Reshaping a minibinder against ThiS, step by step

The target is the thiamine biosynthesis protein ThiS from a Gammaproteobacteria bacterium: MVLVEFTPNLEKHLACPTQEVEGSSVREVLQACCEQNPELRSYILDDQNRIRKHIAVFVDGVIITDKIQQSDKVKDKSVVYVAQALSGG

The starting binder is a helical miniprotein of 91 residues: SLSPAEERRALERLFEAFAEALEEHGLSDYFEENPDLSAEEIKEALDEEIYEEFRELIEEYLGDDDEEYIQFLYDVFIIELWLRLRARRAQ

Here is the predicted structure of the unmutated complex.
Amino acid sequence: MVLVEFTPNLEKHLACPTQEVEGSSVREVLQACCEQNPELRSYILDDQNRIRKHIAVFVDGVIITDKIQQSDKVKDKSVVYVAQALSGG
Amino acid sequence: SLSPAEERRALERLFEAFAEALEEHGLSDYFEENPDLSAEEIKEALDEEIYEEFRELIEEYLGDDDEEYIQFLYDVFIIELWLRLRARRAQ
């Protein structure tokens, strides 16, 4: 199981709580989250399924490398953190 | 154009260099002594001089001058720092 956390702004706007999902890549993890909350997809992905410019995704405290296809690997007990730009940014 | 792996390596070196700069300013110790700071509060503690050092490193390591991208990477660094501090508290 992979733990997925969202910044307070995203949690508030989408009612998208911290959750546990199955997946071996960031893409699989994000898809599982979007199945539970379909509105999340339009906030974090563009029409070409790329991470939007103002969204950052982190695996175990490190920004992902593949923003286009989200192929970065995750392991059991990984923590994925999804954020939008900080205030002023 | 740079591959995702090449960009990641350049970003890692840049972030290491900036982390060393923060340590030399005494900011690393300050953040460790104040573990309840939010990511936004960490950003507020970094003044314009520190931001300008980051901008210079972006140009050096990535050759980029797009202000929106520079500010995005600054936020990424701050969030990574915050996540590391948070993980240390949980131990």

The site on the target consists of largely nonpolar strand residues, including Ile55, Ala56, Phe58 and Tyr81, and the loops that carry Lys53, Gly61 to Asp66, and Leu86. The binder lays its fifth helix across this surface, presenting the nonpolar Phe72, Val76, Ile78, Ile79, Trp82 and Leu83 among the charged Glu68, Asp75, Glu80 and Arg86. Its first helix reaches target Thr65, and its third rests against target Leu86.

All structures and shifts in binding described here are computed, not measured. Each step makes one or more changes to the best binder so far, called the template, and is judged against it.

The first step, F72L, is expected to hurt badly. Binder Phe72 lies against target Ile55 and Ala56, and with leucine there the calculation finds no reliable way to seat the binder. Leucine is still nonpolar, so the size or flat shape of the ring probably matters.

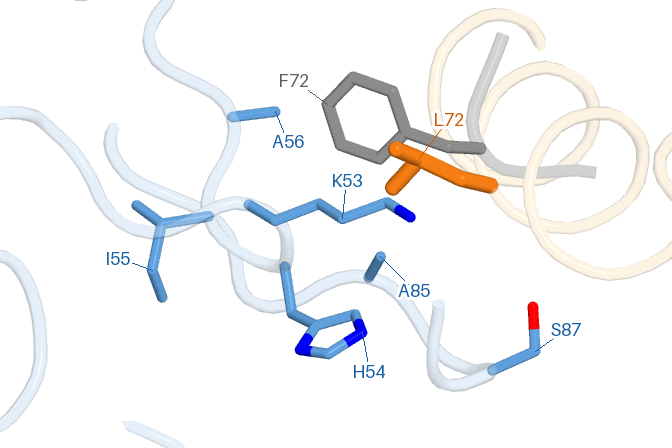
F72L beside target Ile55 and Ala56, with the old side chain in gray, the new one in orange and target residues in blue. Dashes in these pictures mark polar contacts in a single prediction; the text goes by what most predictions agree on, which may be fewer bonds.

R8N with E80D scores far below the template. Binder Arg8 leans on target Thr65, while Glu80 touches target Phe58 and hydrogen-bonds to the backbone of Ile63. The variant has no dependable placement. Both replacements are shorter and may fail to reach, though their effects cannot be separated.

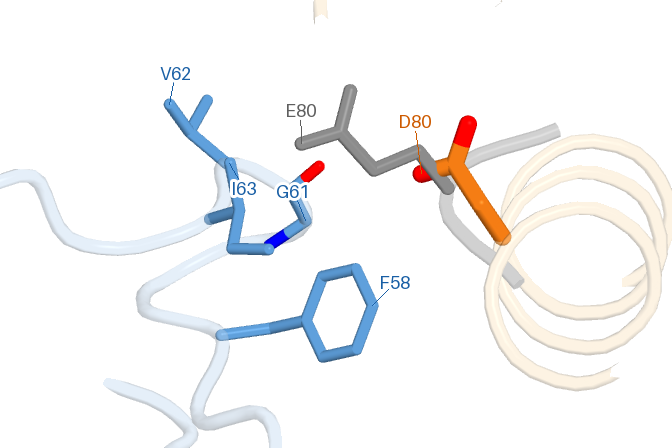
E80D near target Phe58 and Ile63.

With R8F and I78V, computed binding goes down sharply. The new Phe8 meets target Ile63 as well as Thr65, but the smaller Val78 lets go of target Leu86. The binder shifts: its Ala39 and Lys43 also leave Leu86, and its Glu68 loses a salt bridge to target Lys53. Binder Phe72 picks up target Ala85, apparently too little compensation.

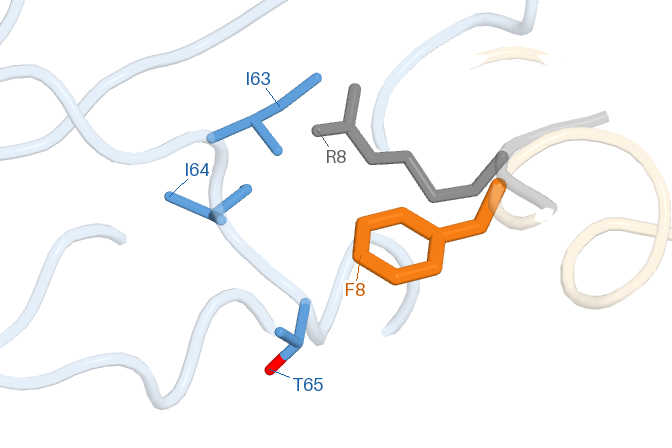
R8F near target Ile63 and Thr65, with the old binder laid onto the new pose.

The combination of E68R, V76L and I79V is strongly disfavored by the calculation. Arginine puts a positive charge where glutamate pairs with target Lys53, and the other changes reshape the side chains covering target Phe58. No trustworthy complex emerges, so repulsion and poor fit both remain possible causes.

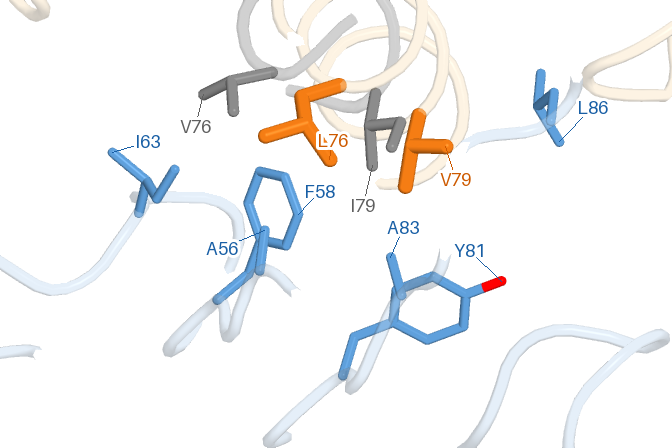
I79V and V76L among target Phe58, Ile63, Tyr81 and Leu86.

Predicted affinity is lower for P4A with L83F. Binder position 4 makes no lasting contact before or after, and Phe83 covers the same target residues as the leucine: Phe58, Gly61 and Tyr81. The contacts do not explain the drop.

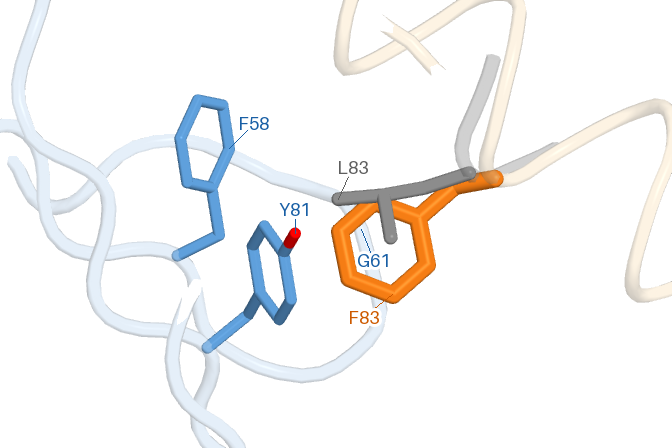
L83F against target Phe58, Gly61 and Tyr81.

P4L on its own is expected to help. Where proline has no stable hold on the target, leucine reaches from the first helix to target Thr65 and Asp66. Even polar residues offer carbon atoms to lean on, and this extra packing likely accounts for the gain. P4L joins the template.

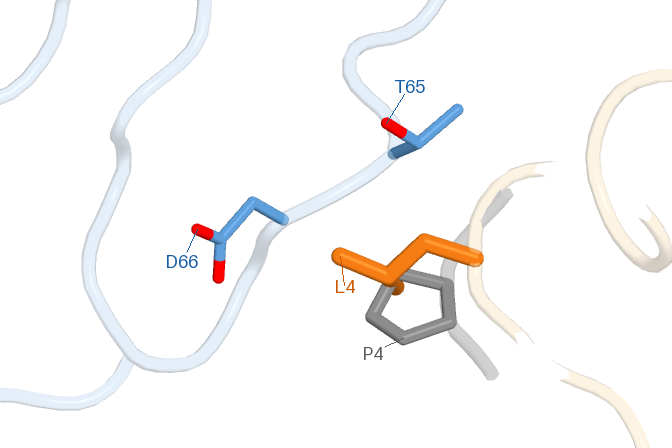
P4L beside target Thr65 and Asp66.

L11F with F72D scores far below this new template. Binder position 11 loses its faint touch on target Ile63. Asp72 hydrogen-bonds to target His54 but gives up the ring's packing across His54, Ile55 and Ala56, and binder Ala39 and Glu80 lose their contacts too. A small charged group seems a poor match for this patch, although L11F may share the blame.

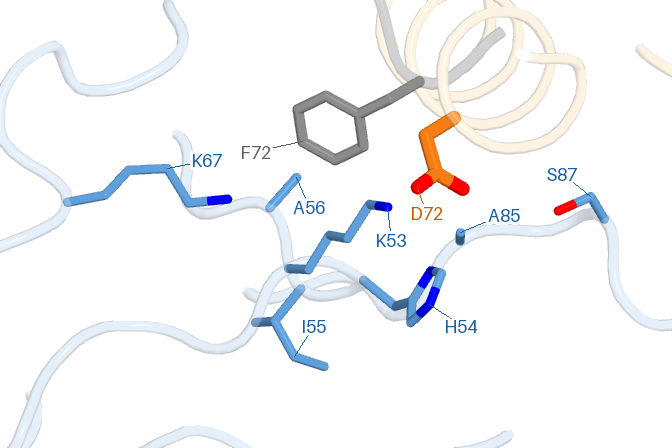
F72D near target His54, Ile55 and Ala56.

Together, R8Q, A39V and F72L send computed binding far down. In the template, Arg8 hydrogen-bonds to the backbone of target Ile63 and Ala39 sits against target Leu86; the variant cannot be placed with confidence. F72L does the same alone in the first step, so it may be sufficient here.

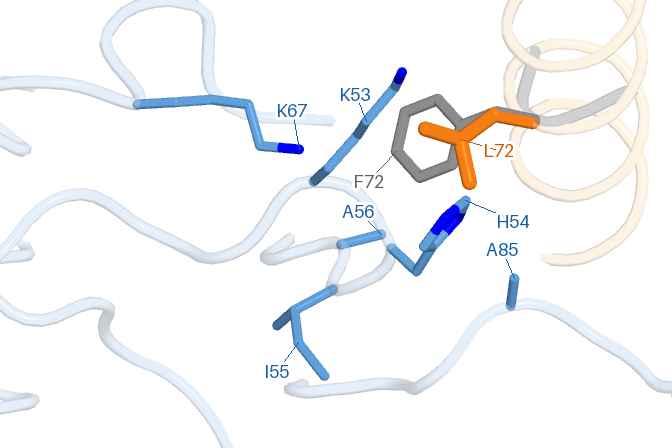
F72L near target His54, Ile55 and Ala56, with the variant laid onto the earlier design's pose.

E68D leaves predicted affinity about the same. Aspartate keeps the negative charge but is one carbon shorter, and the salt bridge to target Lys53 fades to a glancing contact. That bridge seems to contribute little in this template, which keeps Glu68.

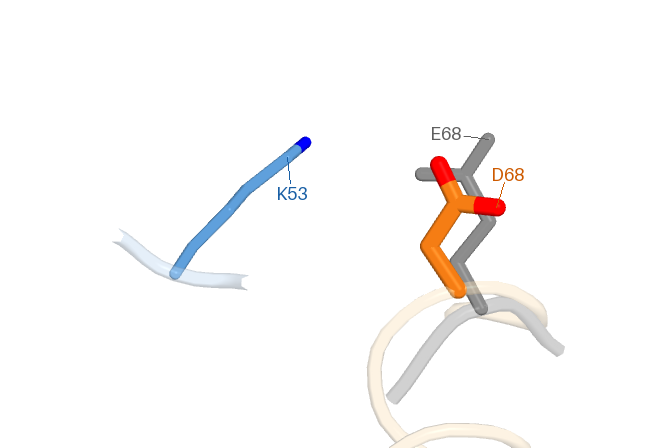
E68D beside target Lys53.

F72K with D75Q is expected to hurt greatly. Lysine replaces the binder's ring with a flexible, charged chain, and glutamine replaces an aspartate that hydrogen-bonds to the backbone of target Leu86. No convincing bound arrangement remains, consistent with the other poor results when Phe72 is removed.

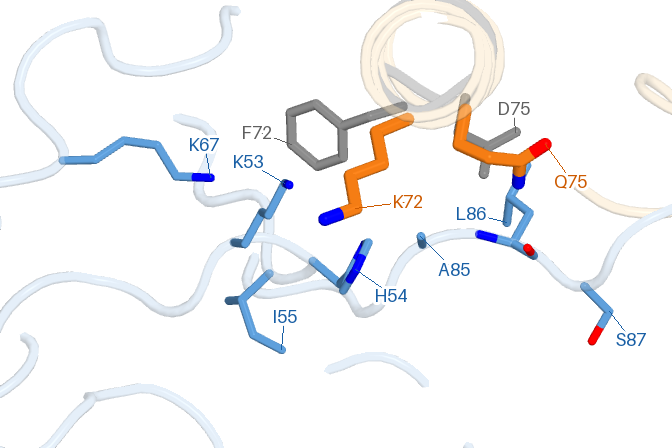
F72K and D75Q near target His54, Ile55 and Leu86, with the variant laid onto the earlier design's pose.

The single change V76I scores far below the template. Isoleucine touches target Phe58 and Ile63 just as valine does, so the contacts alone give no reason. Since it adds just one carbon, a reasonable inference is that the helix has no room to spare here.

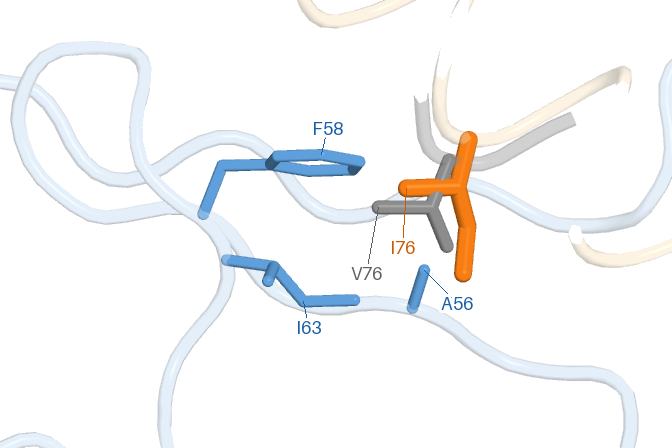
V76I against target Ala56, Phe58 and Ile63.

With V76A and E80Q, computed binding goes up. Binder Ala76 only grazes target Ala56, Phe58 and Ile63. Gln80 keeps the glutamate's contacts with target Phe58, Val62 and the Ile63 backbone, and adds Gly61. Binder Phe72 gains target Lys53 and Ile63, while binder Asp75 loses its backbone hydrogen bond. Alanine may let the helix settle, and a neutral amide, able to both donate and accept hydrogen bonds, may suit the loop backbone better than a charge. Neither change is tested alone, and both enter the template.

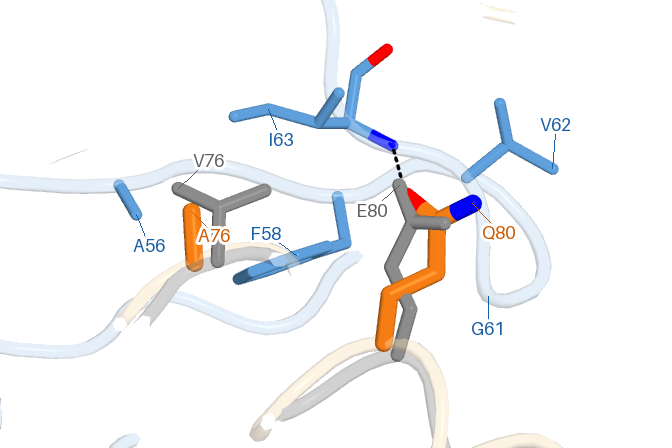
E80Q and V76A among target Ala56, Phe58, Gly61, Val62 and Ile63.

R84Q is disfavored by the calculation. Binder Arg84 has no regular partner on the target, whereas glutamine hydrogen-bonds to the backbone of target Gly61. Binder Arg8, Phe15 and Asp75 also gain contacts. None of this explains the decline, a reminder that added contacts need not raise predicted affinity.

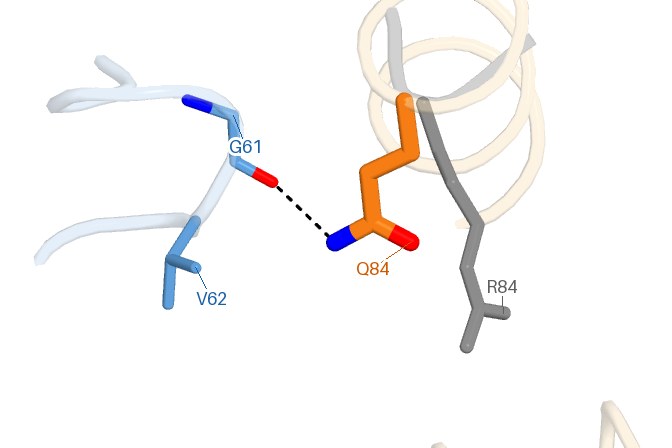
R84Q beside target Gly61 and Val62.

Predicted affinity is much lower with L4F, A76I and W82I. The changes enlarge the binder residue on target Asp66, put bulk back near target Phe58 and remove the tryptophan lying against target Tyr81. The binder's position becomes uncertain. Isoleucine at 76 is a suspect, given its earlier showing.

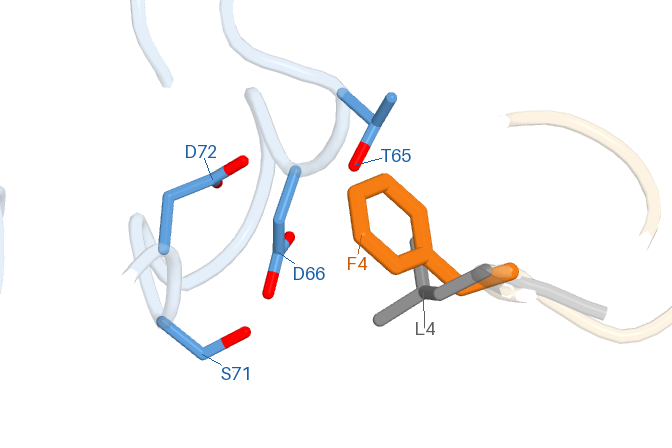
L4F near target Thr65 and Asp66, with the variant laid onto the earlier design's pose.

Taken alone, L4F scores below the template. Phenylalanine rests on target Asp66 as leucine does, but binder Phe72 loses touch with target Lys53. A rigid ring may fit this loop less comfortably. The milder loss suggests that A76I, W82I or both add to the damage in the preceding step.

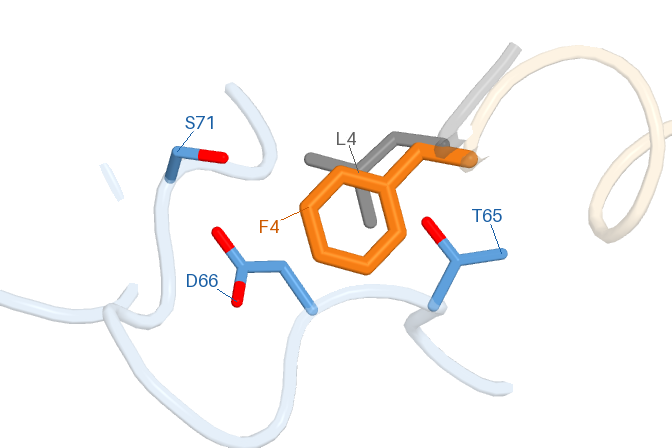
L4F beside target Thr65, Asp66 and Ser71.

A39W, A76W and L83Y together are heavily disfavored. Tryptophans replace binder alanines facing target Leu86 and Phe58, and tyrosine replaces the leucine on target Phe58, Gly61 and Tyr81. Crowding is plausible, but there is no reliable model of the complex to show where.

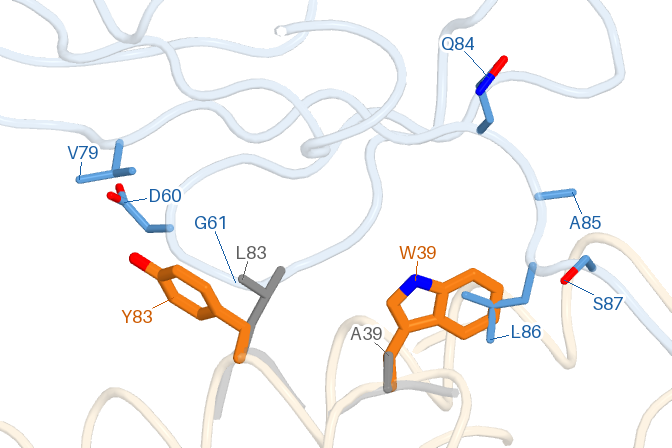
L83Y and A39W near target Gly61 and Leu86, with the variant laid onto the earlier design's pose.

With E7R, E40A and R84Q, predicted affinity is higher. Binder Arg7 lies against target Thr65, which the glutamate only brushes. Ala40 gives up contact with target Leu86, Gln84 again bonds to the backbone of target Gly61, and binder Phe72 leaves target Ile63. Since R84Q alone is disfavored, the gain probably depends on one or both of its companions, perhaps through added packing or less negative charge. All three changes are carried forward.

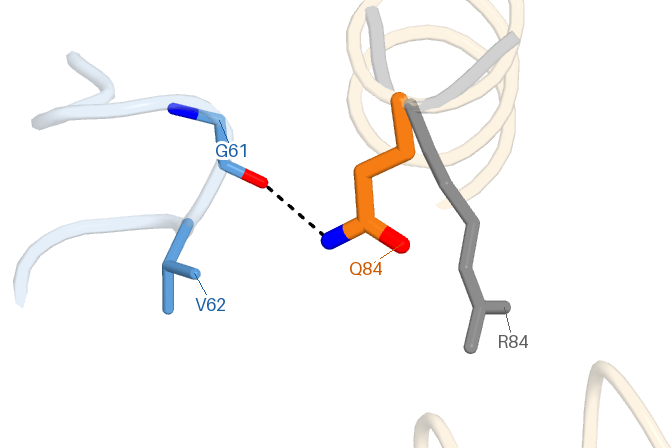
R84Q with target Gly61 and Val62.

E68P with Q80G is expected to hurt severely. By now binder Glu68 nestles against target Lys53 and His54, with a salt bridge to one and a hydrogen bond to the other, and binder Gln80 holds the target loop from Gly61 to Ile63. The variant finds no clear binding mode. Besides removing these side chains, proline and glycine may unsettle the helix.

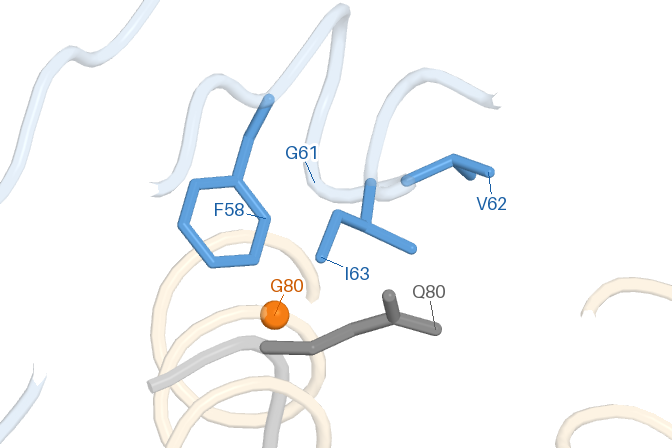
Q80G near target Phe58, Gly61, Val62 and Ile63.

Computed binding goes down steeply with R13G and E68D. Binder position 13 has no persistent target contact either way. Asp68 loses target His54 and scarcely reaches Lys53, though binder Arg8, Phe15 and Asp75 gain contacts. Earlier, E68D makes little difference, so glycine may be weakening the first helix, or Glu68 may matter more now that it also engages target His54.

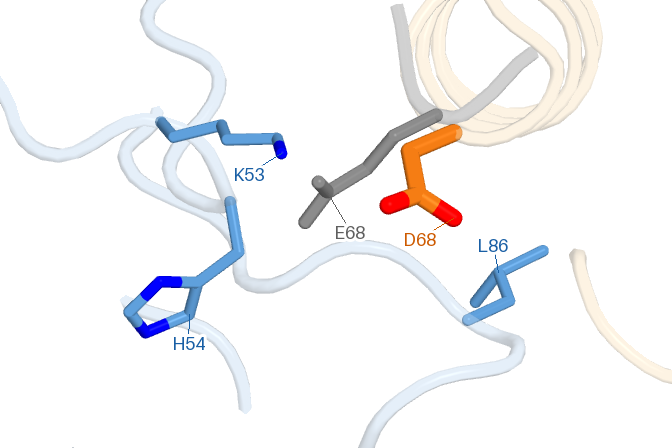
E68D near target Lys53 and His54.

The best design overall carries P4L, E7R, E40A, V76A, E80Q and R84Q. It scores far above the starting binder, and its interface is predicted with confidence.

Its sequence is: SLSLAERRRALERLFEAFAEALEEHGLSDYFEENPDLSAAEIKEALDEEIYEEFRELIEEYLGDDDEEYIQFLYDAFIIQLWLQLRARRAQ

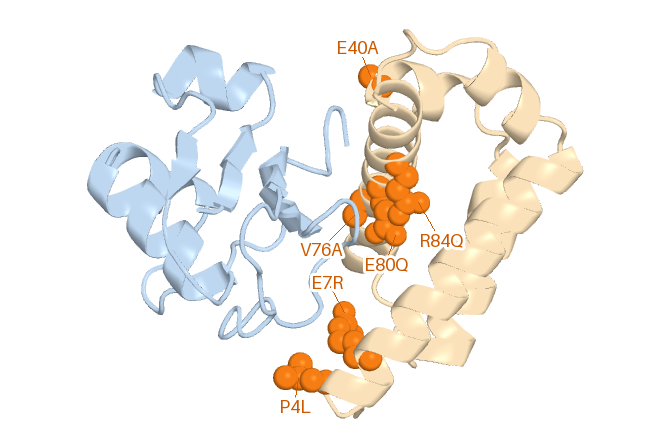
The whole final complex, with the target in pale blue, the binder in pale orange and side chains that differ from the start as orange spheres.

Against this target, the predictions favor a helix that covers the strands with closely fitted nonpolar side chains. The clearest preference is for phenylalanine at binder position 72, over target His54, Ile55 and Ala56. Binder Ile79 and Leu83 cover target Phe58 and Tyr81, and binder Trp82 also meets Tyr81, although these positions are varied only alongside others. Position 76 is best kept small, with alanine there favored together with a glutamine at 80 that bonds to the backbone of target Ile63.

Around this core, the favored binder has Leu4 on target Asp66, Arg7 on target Thr65, and a glutamate at 68 long enough to reach target Lys53 and His54. Its Asp75 rests on target Leu86, and its Arg86, never varied, pairs with target Glu5. Its Gln84 bonds to the backbone of target Gly61 but is favored only in company with E7R and E40A.

The calculations argue most directly against replacing binder Phe72, adding bulk at 76 and exchanging Leu4 for phenylalanine. On the weaker evidence of combined changes, they also discourage aromatic rings at 83, shorter side chains at 80, and new glycines or prolines in the helices that meet the target.